Editing a nanobody against a Pseudomonas DUF1652 protein

The target is a DUF1652 domain-containing protein from Pseudomonas: MFLSALELRNIIESSFLPRRCQCTLSPDLSMTVKVYADGETDHLDLLKTGIDARRLNGCREINELIAGLRTDLQHHYIEPGHTQPMRKAL

The starting nanobody, numbered sequentially along its chain: QVQLVESGGGLVQAGGSLRLSCAASGRTSSILFIGWFRQAPGKEREFVAAIHFYVGDTYYADSVKGRFTISRDNAKNTVYLQMNSLKPEDTAVYYCAAQVTVTPRIRRPEGYDYWGQGTQVTVSS

Every structure and outcome here is a computed prediction, and none has been confirmed by experiment.

Q: The binder's I34, in CDR1, makes no steady contact with the target. What's the predicted binding verdict on I34T?

A: Favorable: stronger predicted binding, so this variant becomes the working design. T34 makes no steady contact either, but the binder's R27 gains a hydrogen bond to the backbone of target F2. The smaller, more polar side chain may act indirectly, by changing how CDR1 sits.

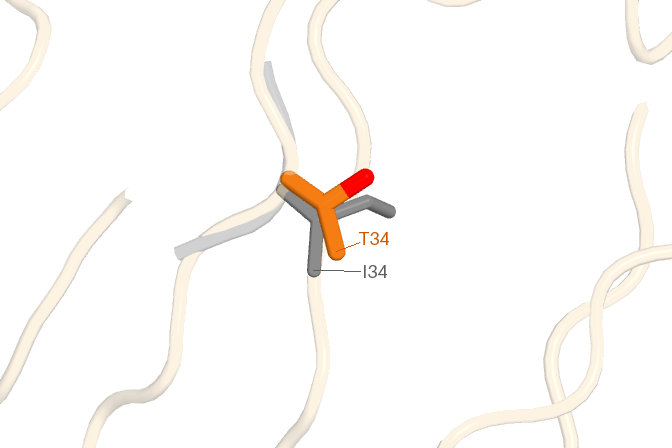
I34T, with no target residue near enough to draw; close-ups show old side chains in gray, new ones in orange and target residues in blue. The close-ups each come from a single predicted structure, whose polar contacts are dashed; the text goes by what most predictions agree on, which may be fewer bonds.

Q: In CDR1, S30 rests against target E7, while F33 grazes target S14 and L17. Would S30H with F33Y be expected to mature affinity?

A: No, predicted affinity erodes sharply. H30 adds a hydrogen bond to E7, and Y33 stays at the fringe. However, the binder's R27 loses both its salt bridge with E7 and its hydrogen bond to target F2. Histidine may crowd out the arginine, though the two edits cannot be judged separately.

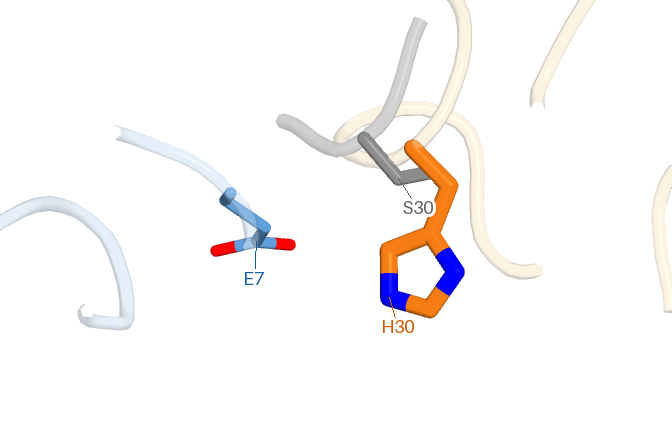
S30H beside target E7.

Q: H52, in CDR2, lies against target S14 and hydrogen-bonds to it. What's the verdict on H52F?

A: Unfavorable, with much weaker predicted binding. F52 touches target S14 and S15 but cannot form the hydrogen bond. Binder Y54 and V55 pick up target I62 and N63 respectively, while binder R27 loses its bond to F2 and V102 leaves S14. In this setting, the new packing apparently fails to cover the losses.

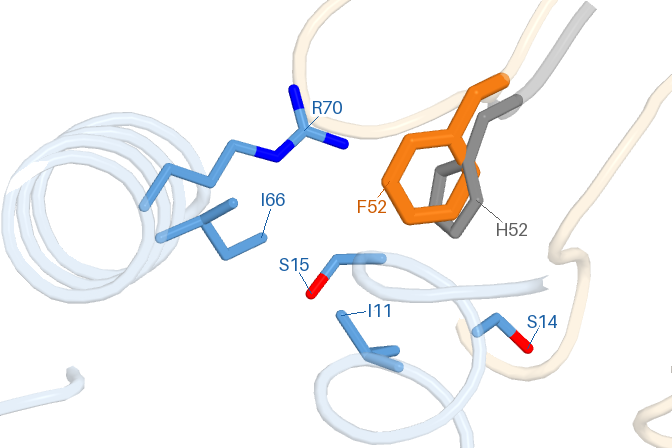
H52F with target I11, S14, S15, I66 and R70.

Q: L32, in CDR1, nestles against target N10, I11 and S14. What's the predicted binding verdict on L32E?

A: Unfavorable: far weaker predicted binding, and the variant cannot be placed reliably on the target. Glutamate would bring a charge against the nonpolar I11, close to the target's acidic E7. Both are plausible reasons for leucine to suit this spot better.

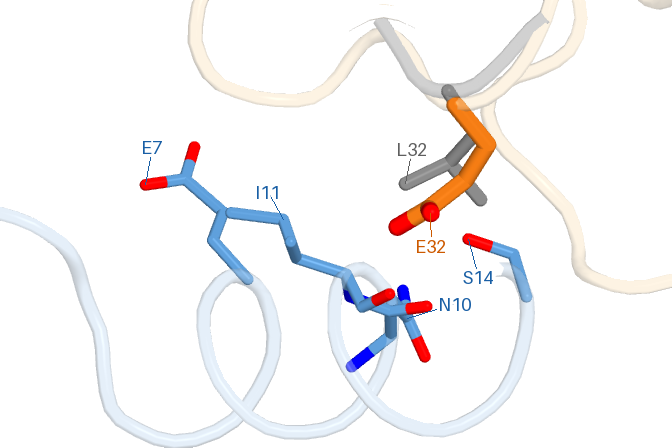
L32E, laid onto the earlier design's pose, with target E7, N10, I11 and S14.

Q: R27, in CDR1, pairs with target E7 and hydrogen-bonds to the F2 backbone, while H52 bonds to target S14. Would R27K with H52L count as affinity-maturing?

A: No, predicted affinity drops steeply, and no dependable binding mode emerges. Lysine keeps the charge but lacks arginine's broad hydrogen-bonding head, and leucine offers neither a ring nor a polar group. Either change could be responsible.

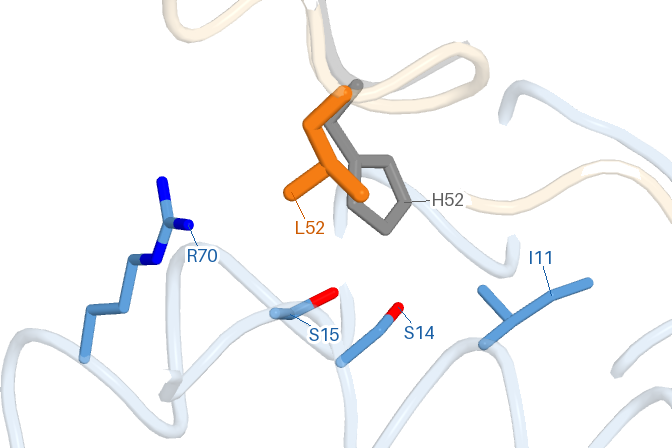
H52L with target I11, S14, S15 and R70.

Q: S29, in CDR1, hydrogen-bonds to target E7, and V100, in CDR3, only brushes target N10. What's the verdict on S29F with V100I?

A: Unfavorable, with weaker predicted binding. F29 trades the hydrogen bond for packing against target L3 and E7, while I100 remains peripheral. Binder H52 and Y54 also reach target S15 and C59 respectively. Losing the polar contact may outweigh these additions, but the pair leaves the cause open.

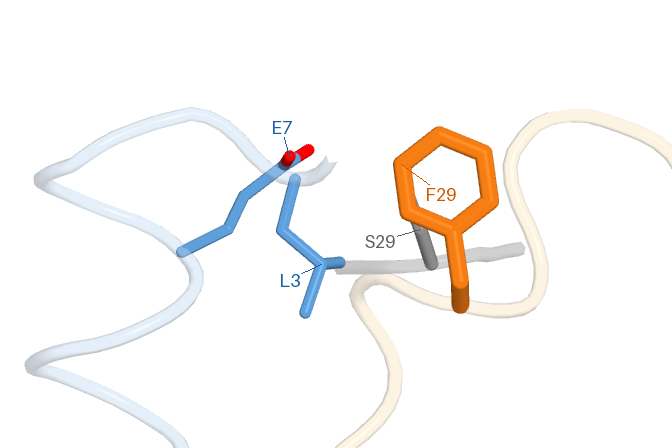
S29F with target L3 and E7.

Q: S29 has its hydrogen bond to target E7, and D57, in CDR2, forms a salt bridge with target R70. What's the predicted binding verdict on S29Q with D57W?

A: Unfavorable: much weaker predicted binding. Q29 lies against target M1 and L3 instead, W57 leans on R70, and binder Y54 gains target C59. Tryptophan can cover an arginine but cannot balance its charge, so giving up polar interactions at both sites is a likely cost.

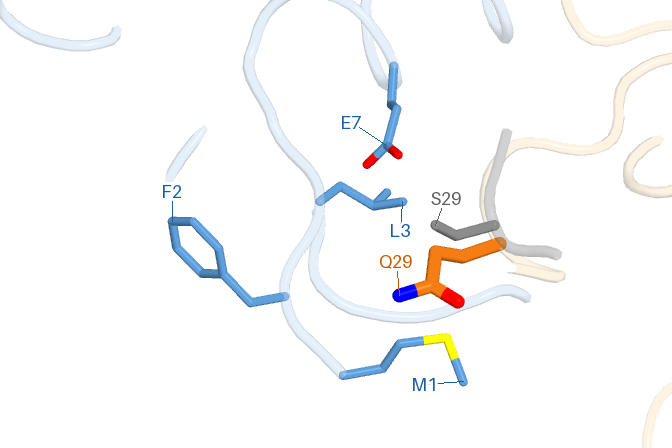
S29Q with target M1, F2, L3 and E7.

Q: H52 still bonds to target S14, and its CDR2 neighbor F53 has no steady target contact. Would H52F with F53A be expected to mature affinity?

A: Yes, predicted affinity improves, and both edits join the working design. F52 sits against target S14 and S15, and A53 makes no steady contact. Binder Y54 gives up its backbone hydrogen bond to target N63 but now nestles against C59, I62 and N63, while binder L32 and V102 leave S14.

Since H52F alone fared badly on the same background, F53A makes the difference here. Removing a bulky neighbor may let CDR2 settle around the new ring. Whether F53A would help by itself is untested.

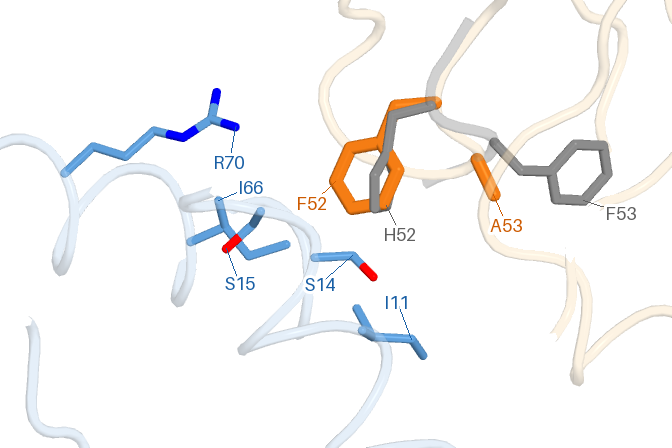
H52F and F53A with target I11, S14, S15, I66 and R70.

Q: T103, in CDR3, just skims target L17. What's the verdict on T103S?

A: Favorable: predicted binding improves, and S103 is carried forward. Serine keeps the hydroxyl, drops a methyl group and skims L17 much as before. The contacts do not explain the gain.

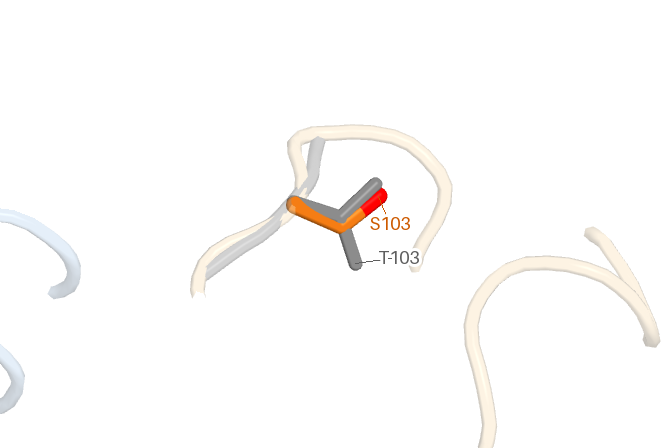
T103S, with no target residue near enough to draw.

Q: F33, in CDR1, has only a glancing contact with target S14. What's the predicted binding verdict on F33V?

A: Unfavorable: far weaker predicted binding, with no trustworthy placement on the target. So light a contact hardly accounts for this. The phenylalanine may instead support the binder's own loops in a way that the smaller, branched valine cannot.

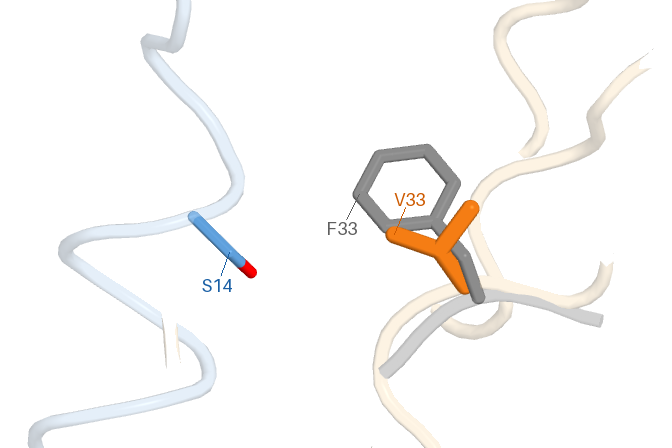
F33V beside target S14.

Q: In the working design, L32 rests on target N10 and I11. Would L32Q count as affinity-maturing?

A: No, predicted affinity erodes badly, even though Q32 keeps those contacts and adds a hydrogen bond to target S14. Glutamine is uncharged, so charge alone cannot explain both this result and L32E. The position more likely needs a nonpolar side chain against I11.

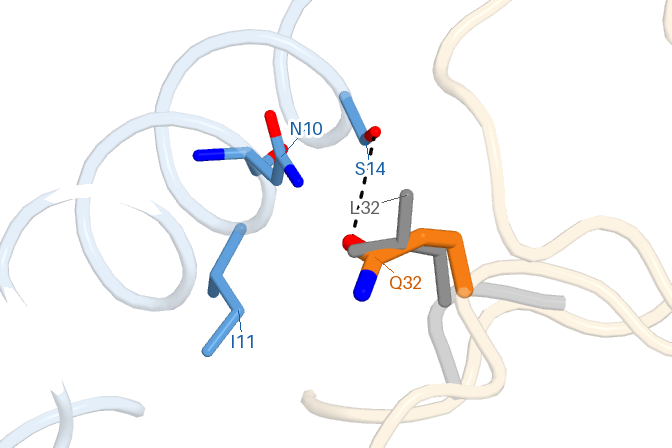
L32Q with target N10, I11 and S14.

Q: V55, in CDR2, touches target N63 and I66, and a backbone hydrogen bond also links it to N63. What's the verdict on V55T?

A: Unfavorable, with much weaker predicted binding and an uncertain arrangement of the two proteins. Threonine is nearly valine's shape, with a hydroxyl in place of a methyl. That hydroxyl probably pays a price for leaving water to sit by the nonpolar I66.

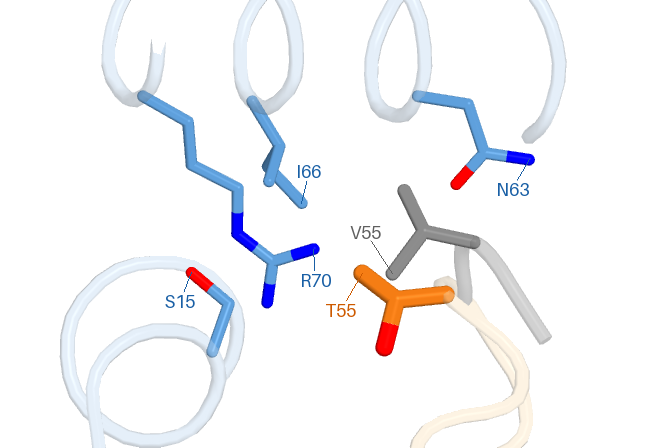
V55T with target S15, N63, I66 and R70.

Q: V100 still only brushes target N10. What's the predicted binding verdict on V100I alone?

A: Indifferent: no real change in predicted binding, and the working design keeps valine. I100 is just as marginal to the interface, so its extra carbon seems to find nothing useful. This hints that S29F caused the earlier pair's decline, although the background has since changed.

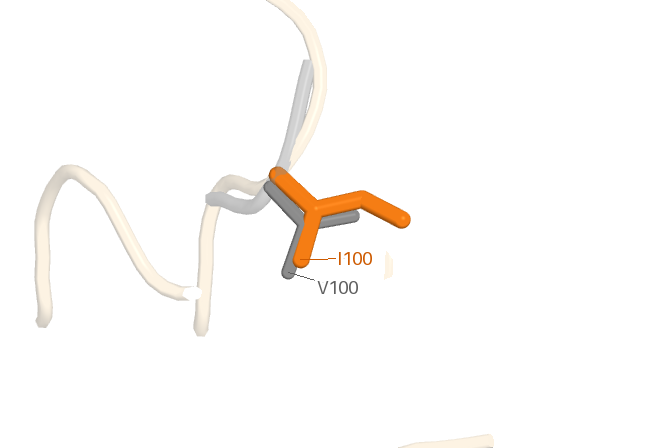
V100I, with no target residue near enough to draw.

Q: S29 now only grazes target L3 and E7, while F52 lies against target S14 and S15. Would S29N with F52N be expected to mature affinity?

A: No, predicted affinity falls a long way, and the complex has no reliable geometry. Asparagine at 52 would cover much less of the target helix than a ring does. That is a reasonable suspect, but S29N may contribute too.

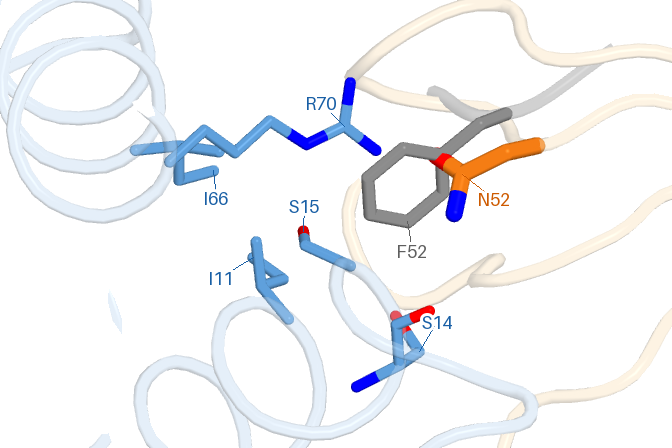
F52N with target I11, S14, S15, I66 and R70.

Q: With S29 lightly touching target L3 and E7, what's the verdict on S29K?

A: Unfavorable, with weaker predicted binding. Lysine might seem a natural partner for E7, but K29 forms no salt bridge and lies along target F2 and L3 instead. A long side chain may simply fit poorly beside the start of the target chain.

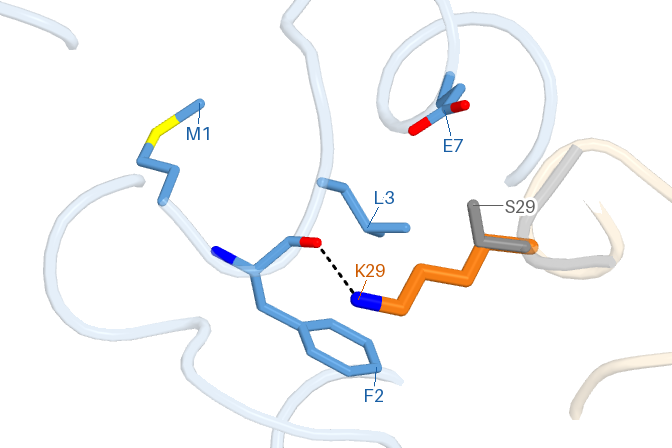
S29K with target M1, F2, L3 and E7.

Q: Starting from the same light contact between S29 and target L3 and E7, what's the predicted binding verdict on S29F alone?

A: Unfavorable: far weaker predicted binding. F29 meets target F2 and L3, a seemingly good hydrophobic match. Yet every variant with a larger residue here, whether aromatic, polar or charged, has lost ground. Serine's small size may matter more than its contacts.

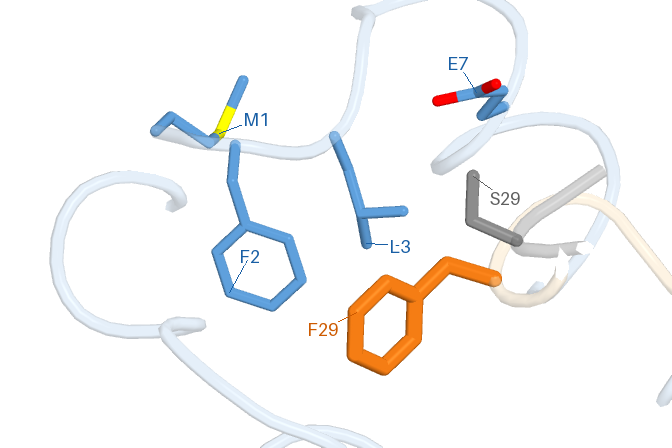
S29F with target M1, F2, L3 and E7.

Q: Y54, in CDR2, fits among target I11, C59, I62, N63 and I66, and V102, in CDR3, rests on target N10. Would Y54N with V102P count as affinity-maturing?

A: No, predicted affinity erodes severely, and no convincing binding mode remains. Asparagine is too small and polar to fill the tyrosine's largely hydrophobic site, and proline could distort CDR3. Their shares of the loss cannot be separated.

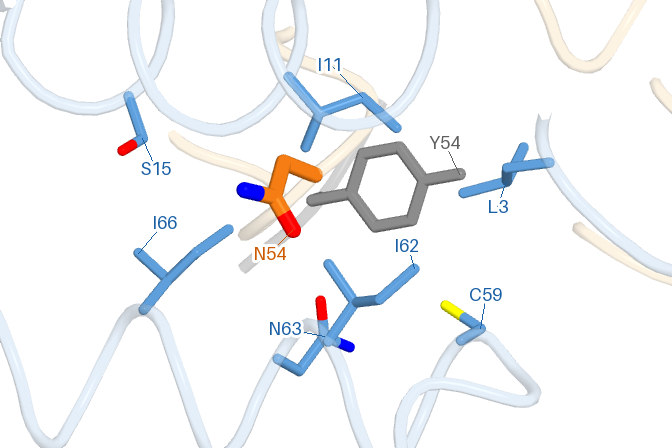
Y54N, laid onto the earlier design's pose, with target L3, I11, S15, C59, I62, N63 and I66.

Q: Y54 spans the target's surface from I11 across to I62 and I66. What's the verdict on Y54I?

A: Unfavorable, with much weaker predicted binding and again no reliable placement. Isoleucine is hydrophobic, so that property is apparently not enough. The site seems to need the reach and flat face of the tyrosine ring.

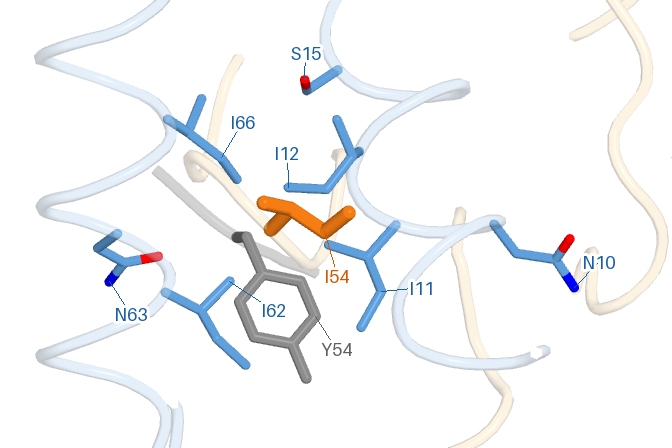
Y54I, laid onto the earlier design's pose, with target N10, I11, I12, S15, I62, N63 and I66.

Q: D57 forms its salt bridge with target R70. What's the predicted binding verdict on D57E?

A: Unfavorable: far weaker predicted binding, although E57 keeps the salt bridge. The contacts do not explain the drop. Perhaps the longer, more flexible side chain holds the pairing less well or disturbs CDR2.

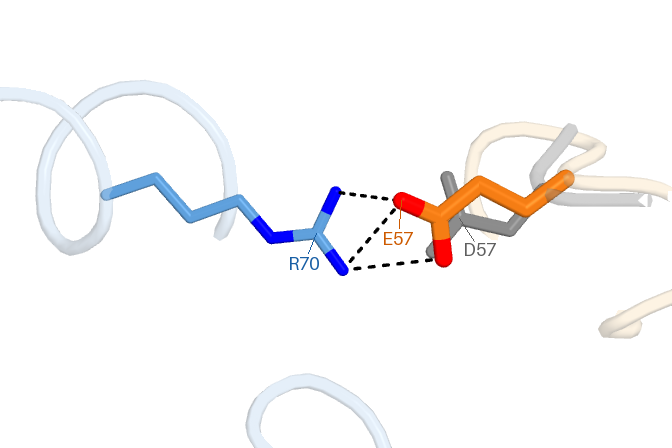
D57E beside target R70.

The best design overall carries I34T, H52F, F53A and T103S. It is predicted to bind far better than the start, with a confidently modelled interface.

Its sequence is: QVQLVESGGGLVQAGGSLRLSCAASGRTSSILFTGWFRQAPGKEREFVAAIFAYVGDTYYADSVKGRFTISRDNAKNTVYLQMNSLKPEDTAVYYCAAQVTVSPRIRRPEGYDYWGQGTQVTVSS

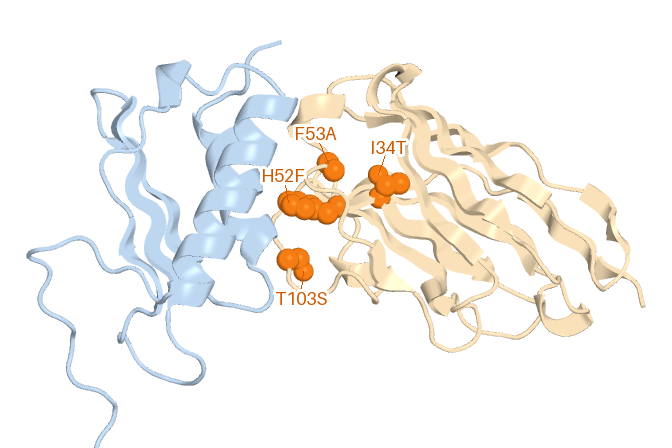
The whole final complex, with the target in pale blue, the binder in pale orange and side chains that differ from the start as orange spheres.

For this target, the predictions favor a hydrophobic center with charge pairs on either side. In the center, they favor a tyrosine at binder position 54 against target I11, C59, I62, N63 and I66, a leucine at 32 against N10 and I11, and a valine at 55 against N63 and I66. Phenylalanine at 52 suits target S14 and S15, but it came out ahead only with alanine at 53. Around this core, binder R27 pairs with target E7 and binder D57 with target R70, while binder S30 and V102 rest on E7 and N10 respectively.

Away from the main contacts, the predictions favor smaller residues at binder positions 34 and 103, while retaining the ring at 33. They argue against polar replacements at 32 or 55, shrinking 54, enlarging 29 and lengthening the acid at 57. An added hydrogen bond or a conservative swap is no guarantee of better predicted binding on this surface.